Q: The target is a UrcA family protein from Hyphomicrobiales: MKRFALALPLSLASATAASAGTVDTPRCRTDLAQANALIQAVDTRTYKSPPRRNDYTAACTVLRQNRVDMRAATKIMQRCMTGRDRDENIGQMVASLGDIEMVLARNCR

The starting minibinder is: MKKLSEEEITEVFVRILVRVLKFIPRSKSGEGEGPVDTAYKKLSKSDLSAEEKFKLFTKIAKELKKD

A model of the two together, with the target as the first chain:
């Protein structure tokens, strides 16, 4: 029950919450929400279309769209995230993009 | 430049799901050390096929979304 102790959340606390790795501006709040929506689309698309017997057609389509969305999300993270959270999130996106590019180059004209 | 097998492509799909699940839920601000990473490491070391790993990982993702 220390919440109201000194009202340390004074307007500065809002900045402290943002210091957890995000840029706290109206533009970045909107852009980060979009990045989250893009990542949810990647999750849904990938989950619903597991690769199967018809080797490349469906998988290539999914991966091409995933590439578009993950590139867009990565650009948002580069602008709108900071610190370790930024580096880790961008690292995860880059790793997935590398996997995608490998499949596209080898299996999907 | 050899084509990837269907199993290798399925592994790419599993890795995508693992990585994007770390953003859902967002309340986890961890350094990538959450239960998703732990589950993926255990599954990747198993003798399960890529398809079996895909199915098991989707079950784990369902549980994590139930928070």
């Amino acid at each position: 029950m220390k919440r109201f102790a000194l009202a340390l959340p004074l307007s500065l606390a809002s900045a402290t919450a943002a210091s957890a790795g995000t840029v706290d501006t109206p533009r970045c709040r909107t852009d980060l929400a979009q990045a989250n929506a893009l990542i949810q689309a990647v999750d849904t698309r990938t989950y619903k279309s597991p690769p199967r017997r018809n080797d490349y057609t469906a998988a290539c389509t999914v991966l091409r769209q995933n590439r578009v969305d993950m590139r867009a999300a990565t650009k948002i993270m580069q602008r709108c995230m900071t610190g370790r959270d930024r580096d880790e999130n961008i690292g995860q996106m880059v790793a997935s993009l590398g996997d995608i590019e490998m499949v596209l180059a080898r299996n999907c004209r | 430049m050899k084509k990837l097998s269907e199993e290798e492509i399925t592994e790419v799909f599993v890795r995508i799901l693992v990585r994007v699940l770390k953003f859902i839920p967002r309340s986890k601000s961890g350094e990538g050390e959450g239960p998703v990473d732990t589950a993926y490491k255990k599954l990747s070391k198993s003798d399960l096929s890529a398809e079996e790993k895909f199915k098991l990982f989707t079950k784990i993702a369902k549980e994590l979304k139930k928070d």

A: The structures and effects described here come from a prediction model, and real binding may differ.

Q: The first step mutates the binder's first helix with Val12→Leu, Ile16→Pro and Phe23→Trp. Val12 rests against target Asp99 and Val103, Ile16 against target Thr46 and Ile100, and Phe23 against target Ile39, Met77 and Asn89. Does this favour or disfavour binding?

A: It strongly disfavours predicted binding, and no reliable complex emerges. Proline probably disrupts the helix, though its effect cannot be separated from the other two. The starting design remains the current lead.

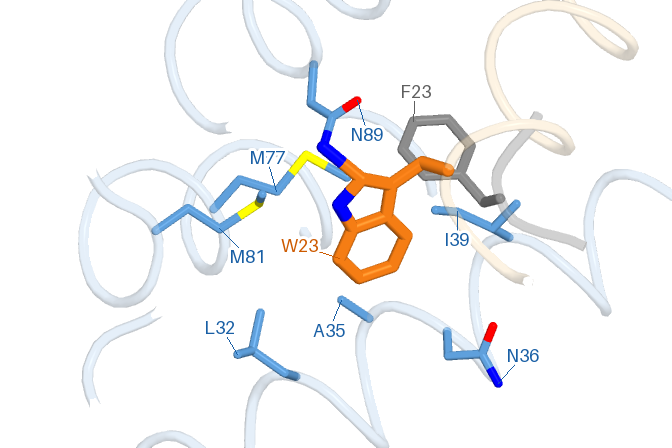
Phe23→Trp, with the old side chain gray, the new one orange, and target residues including Ile39, Met77 and Asn89 blue. Each close-up shows one of several predicted models, with close polar atoms joined by dashes; a bond that most other predictions lack is treated as absent in the text.

Q: Next come Leu4→Phe and Ile16→Leu. Loop residue Leu4 contacts target Met102, Val103 and Arg106, with a backbone hydrogen bond to Asn107. Is this variant any weaker than the current lead?

A: No, predicted binding is comparable, and the lead stays. Phe4 keeps those contacts, while Leu16 retains target Thr46 and trades Ile100 for Val42 and Met70. Both positions seem to tolerate another sizeable hydrophobic residue.

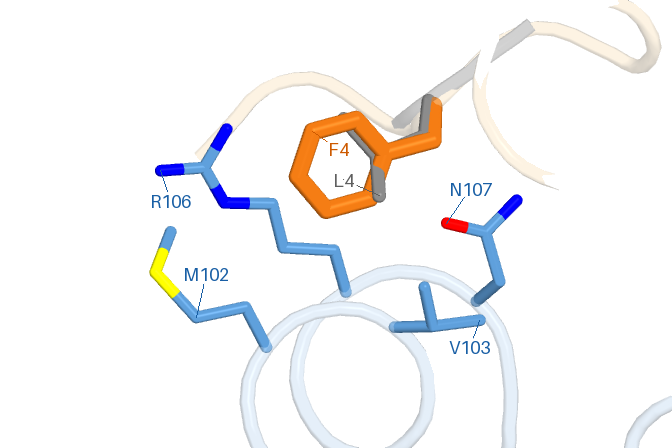
Leu4→Phe beside target Met102, Val103, Arg106 and Asn107.

Q: Take Leu4→Arg, Arg15→Pro and Glu31→Met. Arg15, in the first helix, forms a salt bridge with target Asp99, while loop residue Glu31 has no lasting contact. Does binding improve?

A: No, it is predicted to decline sharply, with no dependable placement of the binder. Proline removes the charge and may distort the helix, and arginine may suit Leu4's largely hydrophobic site poorly.

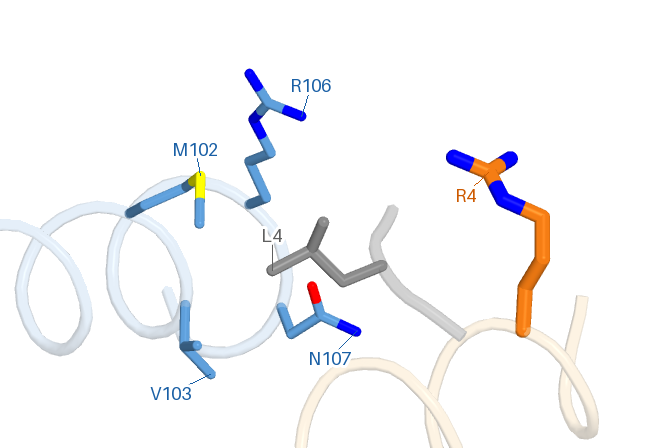
Leu4→Arg, overlaid on the earlier pose, near target Met102, Val103 and Arg106.

Q: Ile9, in the first helix, sits among target Pro51, Tyr56, Val103 and Asn107, and binder Lys22 grazes target Gln92. Do Ile9→Val and Lys22→Glu reduce affinity?

A: Yes, modelled affinity seems to decrease. Val9 no longer reaches target Asn107, while Glu22 still grazes the same glutamine. The shorter valine may underfill its site, although the charge reversal could contribute.

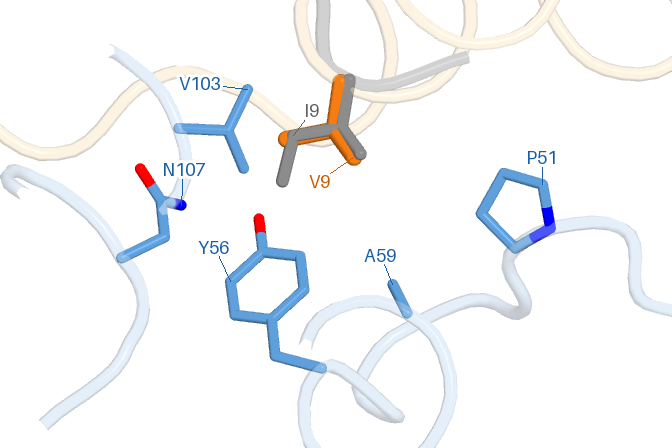
Ile9→Val among target Pro51, Tyr56, Val103 and Asn107.

Q: How is binding affected by Ile9→Leu, Ile16→Val and Phe23→Glu, all on the first helix's contact face?

A: Very negatively in the prediction, which finds no convincing arrangement. A charge beside target Ile39 and Met77 is a plausible cost, but the reshaped aliphatic residues may also matter.

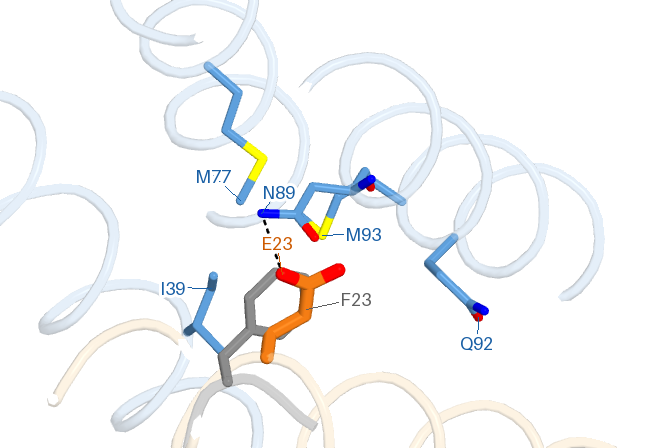
Phe23→Glu near target Ile39, Met77 and Asn89.

Q: Suppose Ile9→Lys, Ile16→Gly and Phe54→Met are present. Phe54, in the third helix, lies against target Pro50. Would this be a poorer binder?

A: Yes, a far poorer one is expected, and its position is uncertain. Lysine brings charge into a mostly nonpolar site, and glycine removes packing and can loosen a helix, so either might be responsible.

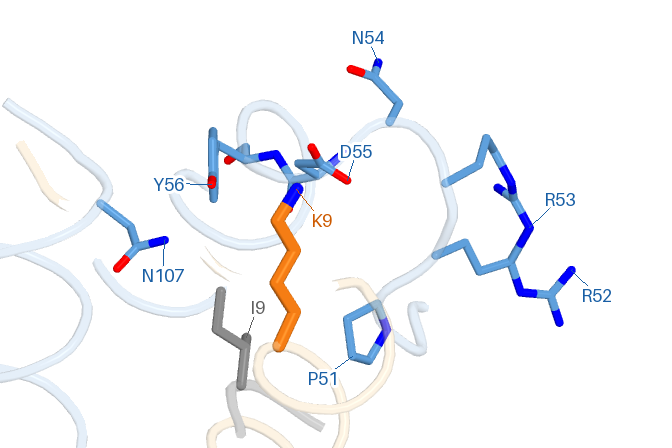
Ile9→Lys, overlaid on the earlier pose, near target Pro51, Tyr56 and Asn107.

Q: Now consider Lys2→Arg in the opening loop, with Thr10→Ile and Ser27→Met in the first helix. Lys2 brushes target Arg106, Thr10 brushes target Pro51, and Ser27 has no regular partner. Is binding favoured or disfavoured?

A: It is favoured in the model, and this becomes the current lead. Ile10 settles against target Pro51, Met27 just reaches target Asn36, and Arg2 stays peripheral, while Ile16 loses target Thr46. Extra nonpolar contact with the proline ring is a likely benefit, though no mutation is isolated.

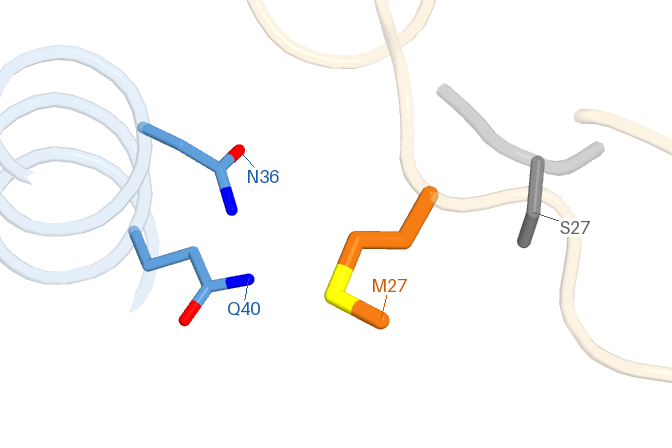
Ser27→Met near target Asn36 and Gln40, with the old binder overlaid on the new pose.

Q: Ile10→Thr and Met27→Gln revisit two of those sites, alongside Ile60→Leu, where the third helix skims target Tyr47. Does this bind more poorly than the current lead?

A: Yes, according to the prediction. Thr10 only grazes target Pro51, and Gln27 and Leu60 make no consistent contact. The binder shifts, and its Lys42 loses a salt bridge to target Asp43. This fits a contribution from Ile10, Met27 or both.

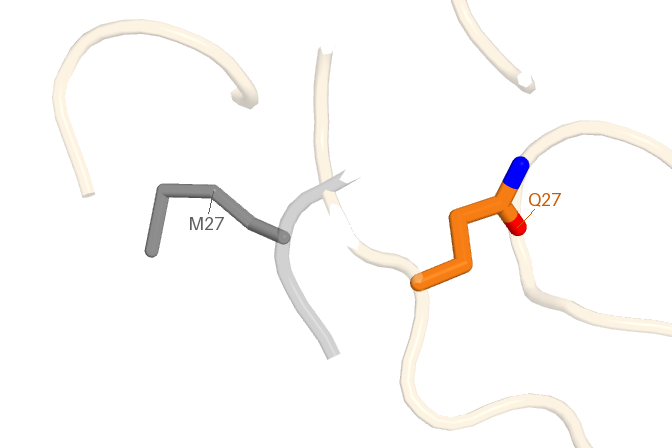
Met27→Gln, with the old binder overlaid on the new pose and no target residue close enough to draw.

Q: What about Lys3→Ile, Glu6→Asp and Lys42→Arg? Lys3 skims target Arg106 and Asn107. Glu6 contacts target Arg52, Arg53 and Tyr56, and second-helix Lys42 meets target Asp43 and Tyr47. Is binding improved?

A: No, computed binding declines. Ile3 and Arg42 preserve their contacts, but Asp6 keeps only target Tyr56, and binder Arg2 approaches the like-charged target Arg106. Aspartate's shorter reach may explain the loss.

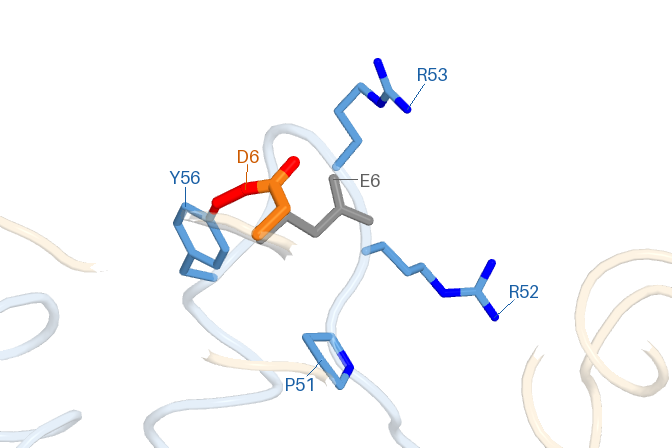
Glu6→Asp beside target Arg52, Arg53 and Tyr56.

Q: In the current lead, Ile16 touches target Ile100, and loop residue Leu48 touches target Pro50. Do Ile16→Lys and Leu48→Met lower affinity?

A: Yes, predicted affinity falls steeply, leaving no trustworthy pose. Burying lysine's charge against a hydrophobic surface is the likeliest cause.

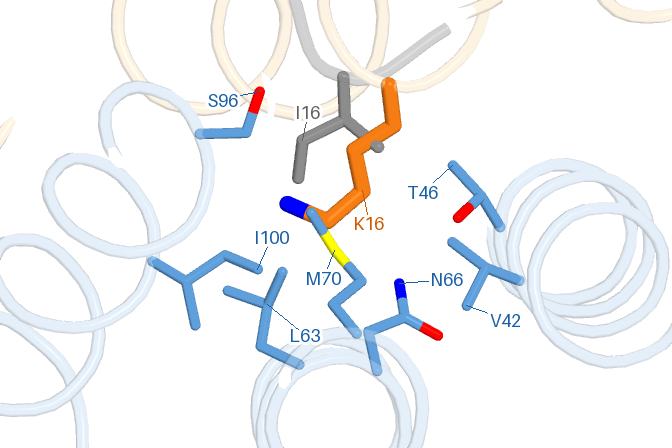
Ile16→Lys among target Val42, Leu63, Met70 and Ile100.

Q: How does binding respond to Val12→Phe, Phe23→His and Ile60→Val? Here Val12 meets target Asp99 and Val103, Phe23 meets target Ile39 and Asn89, and Ile60 skims target Tyr47.

A: Very negatively, the model suggests. Phe12 adds target Met102, and Val60 changes little. His23 hydrogen-bonds to target Asn89 and touches Gln92 and Met93, but leaves Ile39. Losing that hydrophobic contact, or crowding at position 12, may outweigh the additions.

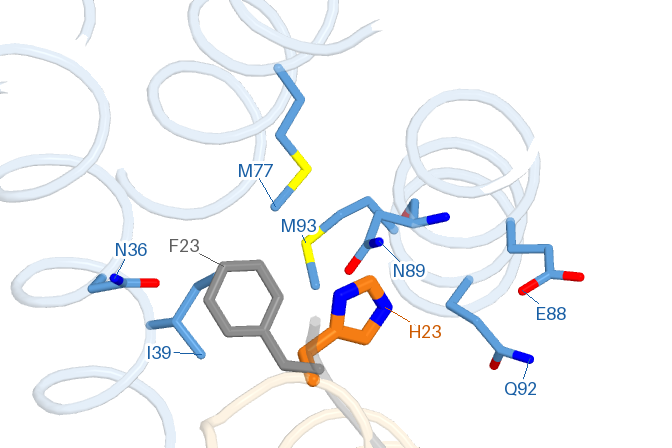
Phe23→His near target Ile39, Asn89, Gln92 and Met93.

Q: Imagine Ile10→Gly, Phe13→Ser and Leu43→Tyr. Ile10 covers target Pro51, first-helix Phe13 nestles among target Thr46, Pro50, Pro51, Ala59, Val62 and Leu63, and second-helix Leu43 meets target Tyr47. Would the binder be poorer?

A: Yes, far poorer by prediction, with no settled binding mode. Serine and glycine probably leave that hydrophobic pocket and its rim unfilled.

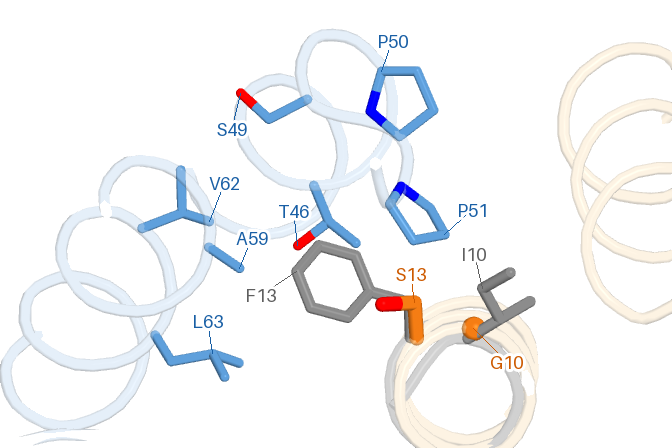
Phe13→Ser and Ile10→Gly near target Thr46, Pro51, Val62 and Leu63.

Q: The binder's loop residues Arg2 and Ser46 lightly touch target Arg106 and Tyr47 respectively, and third-helix Glu52 pairs with target Arg52. Do Arg2→Trp, Ser46→Pro and Glu52→Ser help or hinder binding?

A: They are predicted to hinder it. Trp2 lies against target Arg106, but Pro46 and Ser52 hold no contact, and binder Glu6 also loses target Arg52. The missing salt bridge may cost more than tryptophan supplies.

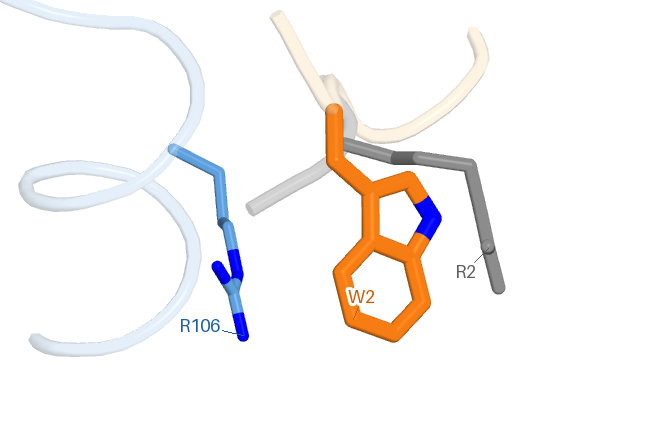
Arg2→Trp beside target Arg106.

Q: Leu4→Lys and Glu6→Asp alter the residues facing target Met102 and Val103, and target Arg52, Arg53 and Tyr56, respectively. Is this pair weaker than the current lead?

A: Yes, much weaker in the model. Lys4 loses all of leucine's contacts, including the backbone hydrogen bond to target Asn107. Asp6 forms a salt bridge with target Arg53, and binder Ser5 picks up target Tyr56 and Asn107, but these apparently cannot replace a hydrophobic anchor.

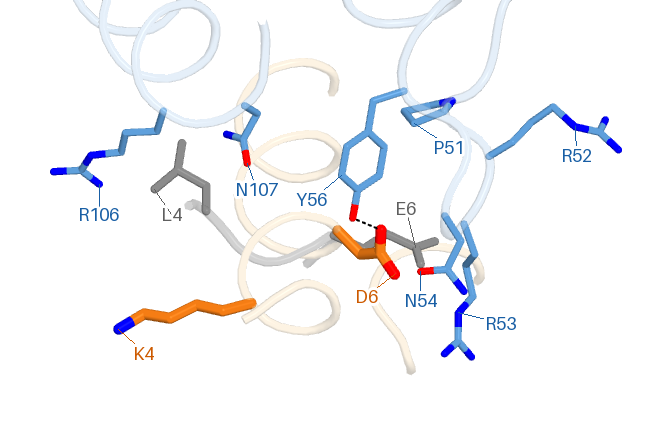
Glu6→Asp and Leu4→Lys near target Arg53, Tyr56, Arg106 and Asn107.

Q: With Lys3→Val and Leu48→Asn, in loops next to target Arg106 and Pro50 respectively, does binding get better?

A: No, it is expected to decline. Val3 remains marginal, Asn48 lets go of target Pro50, and binder Lys42 loses its bridge to target Asp43. Those losses may be responsible, although binder Phe54 moves onto the proline.

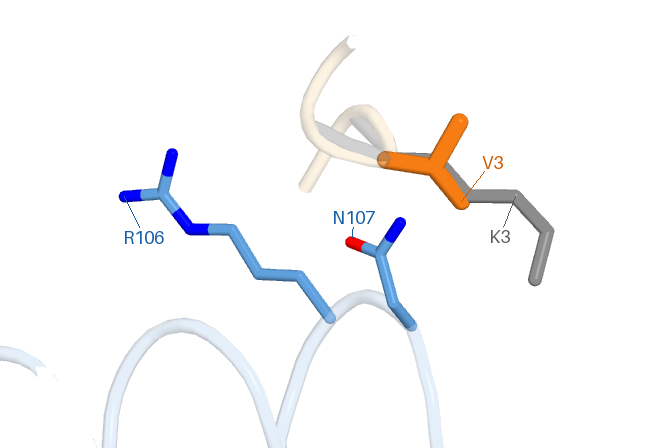
Lys3→Val beside target Arg106 and Asn107.

Q: Do Phe13→Tyr and Leu48→Ile, whose original side chains both touch target Pro50, reduce affinity?

A: No, computed affinity seems steady, and the lead is unchanged. Tyr13 keeps the pocket contacts except target Ala59, so either ring appears acceptable. Ile48 loses target Pro50, suggesting that this contact is dispensable.

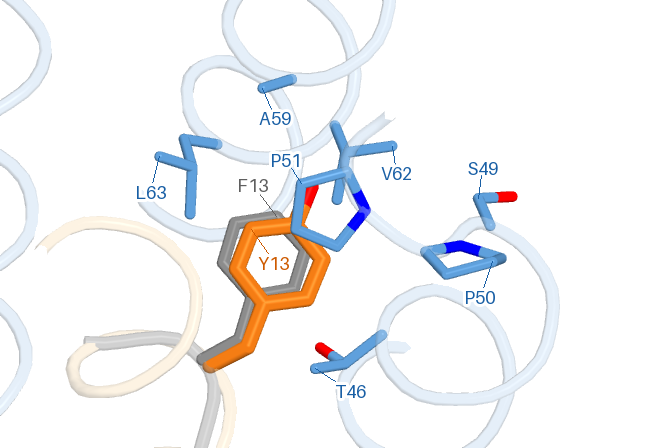
Phe13→Tyr among target Thr46, Pro51, Ala59 and Leu63.

Q: What happens to binding with Phe13→Asn, Arg15→Tyr and Ala39→Leu? Phe13 fills its pocket, Arg15 pairs with target Asp99, and second-helix Ala39 grazes target Tyr47.

A: It suffers greatly in the prediction, which cannot place the binder reliably. Removing both an aromatic anchor and a salt bridge is a reasonable explanation.

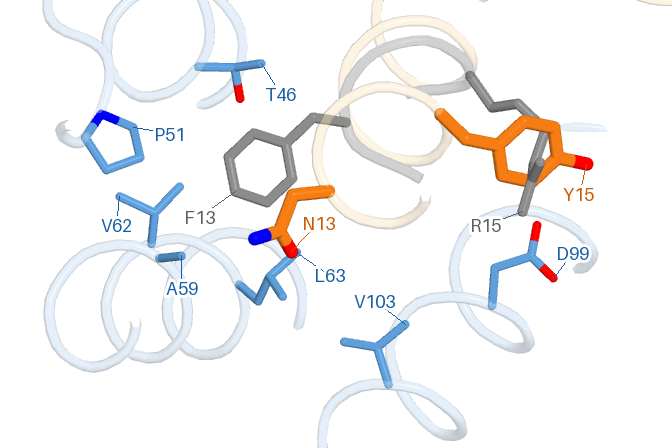
Phe13→Asn and Arg15→Tyr near target Pro51, Leu63 and Asp99.

Q: Suppose the binder carries Pro25→Leu, late in the first helix, and Glu31→Gly in the following loop. Neither original residue touches the target consistently. Would it bind more poorly?

A: No, it is predicted to bind far better, and it becomes the current lead. Neither new residue holds a contact, so direct interactions do not explain this. Binder Val20 gains target Val42 and Phe23 gains target Ala35, while Lys42 loses target Asp43. Removing proline may regularise the helix, and glycine may ease the turn.

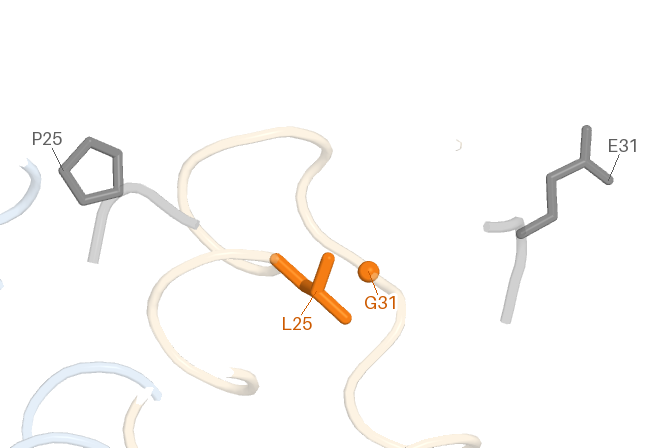
Pro25→Leu and Glu31→Gly, with the old binder overlaid on the new pose and no target residue close enough to draw.

Q: Which design is best overall?

A: That one, with predicted binding far above the start. It carries Lys2→Arg, Thr10→Ile, Pro25→Leu, Ser27→Met and Glu31→Gly: MRKLSEEEIIEVFVRILVRVLKFILRMKSGGGEGPVDTAYKKLSKSDLSAEEKFKLFTKIAKELKKD

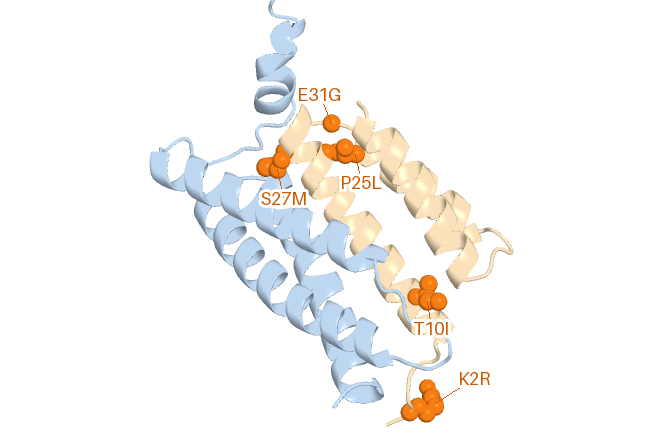
The final complex, with the target pale blue, the binder pale orange and side chains that differ from the start as orange spheres.

Q: What does this target want from a binder?

A: The predictions favour a long helix with a hydrophobic face, preceded by leucine or phenylalanine at position 4 against target Met102 and Val103. That face works best with isoleucines at 9 and 10 around target Pro51, valine at 12, phenylalanine or tyrosine at 13, isoleucine or leucine at 16, and phenylalanine at 23 against target Ile39.

Polar residues border it in the best model. Binder Glu6 meets target Tyr56, Arg15 and Arg19 pair with target Asp99, Arg26 with target Asp85, and Lys65 with target Asp43. Binder Phe54 and Thr58 cover target Tyr47.

The predictions disfavour proline in the first helix, charges at positions 4, 9, 16 or 23, small polar residues at 13, and shortening Glu6. Because the mutations come in groups, these individual preferences remain inferences.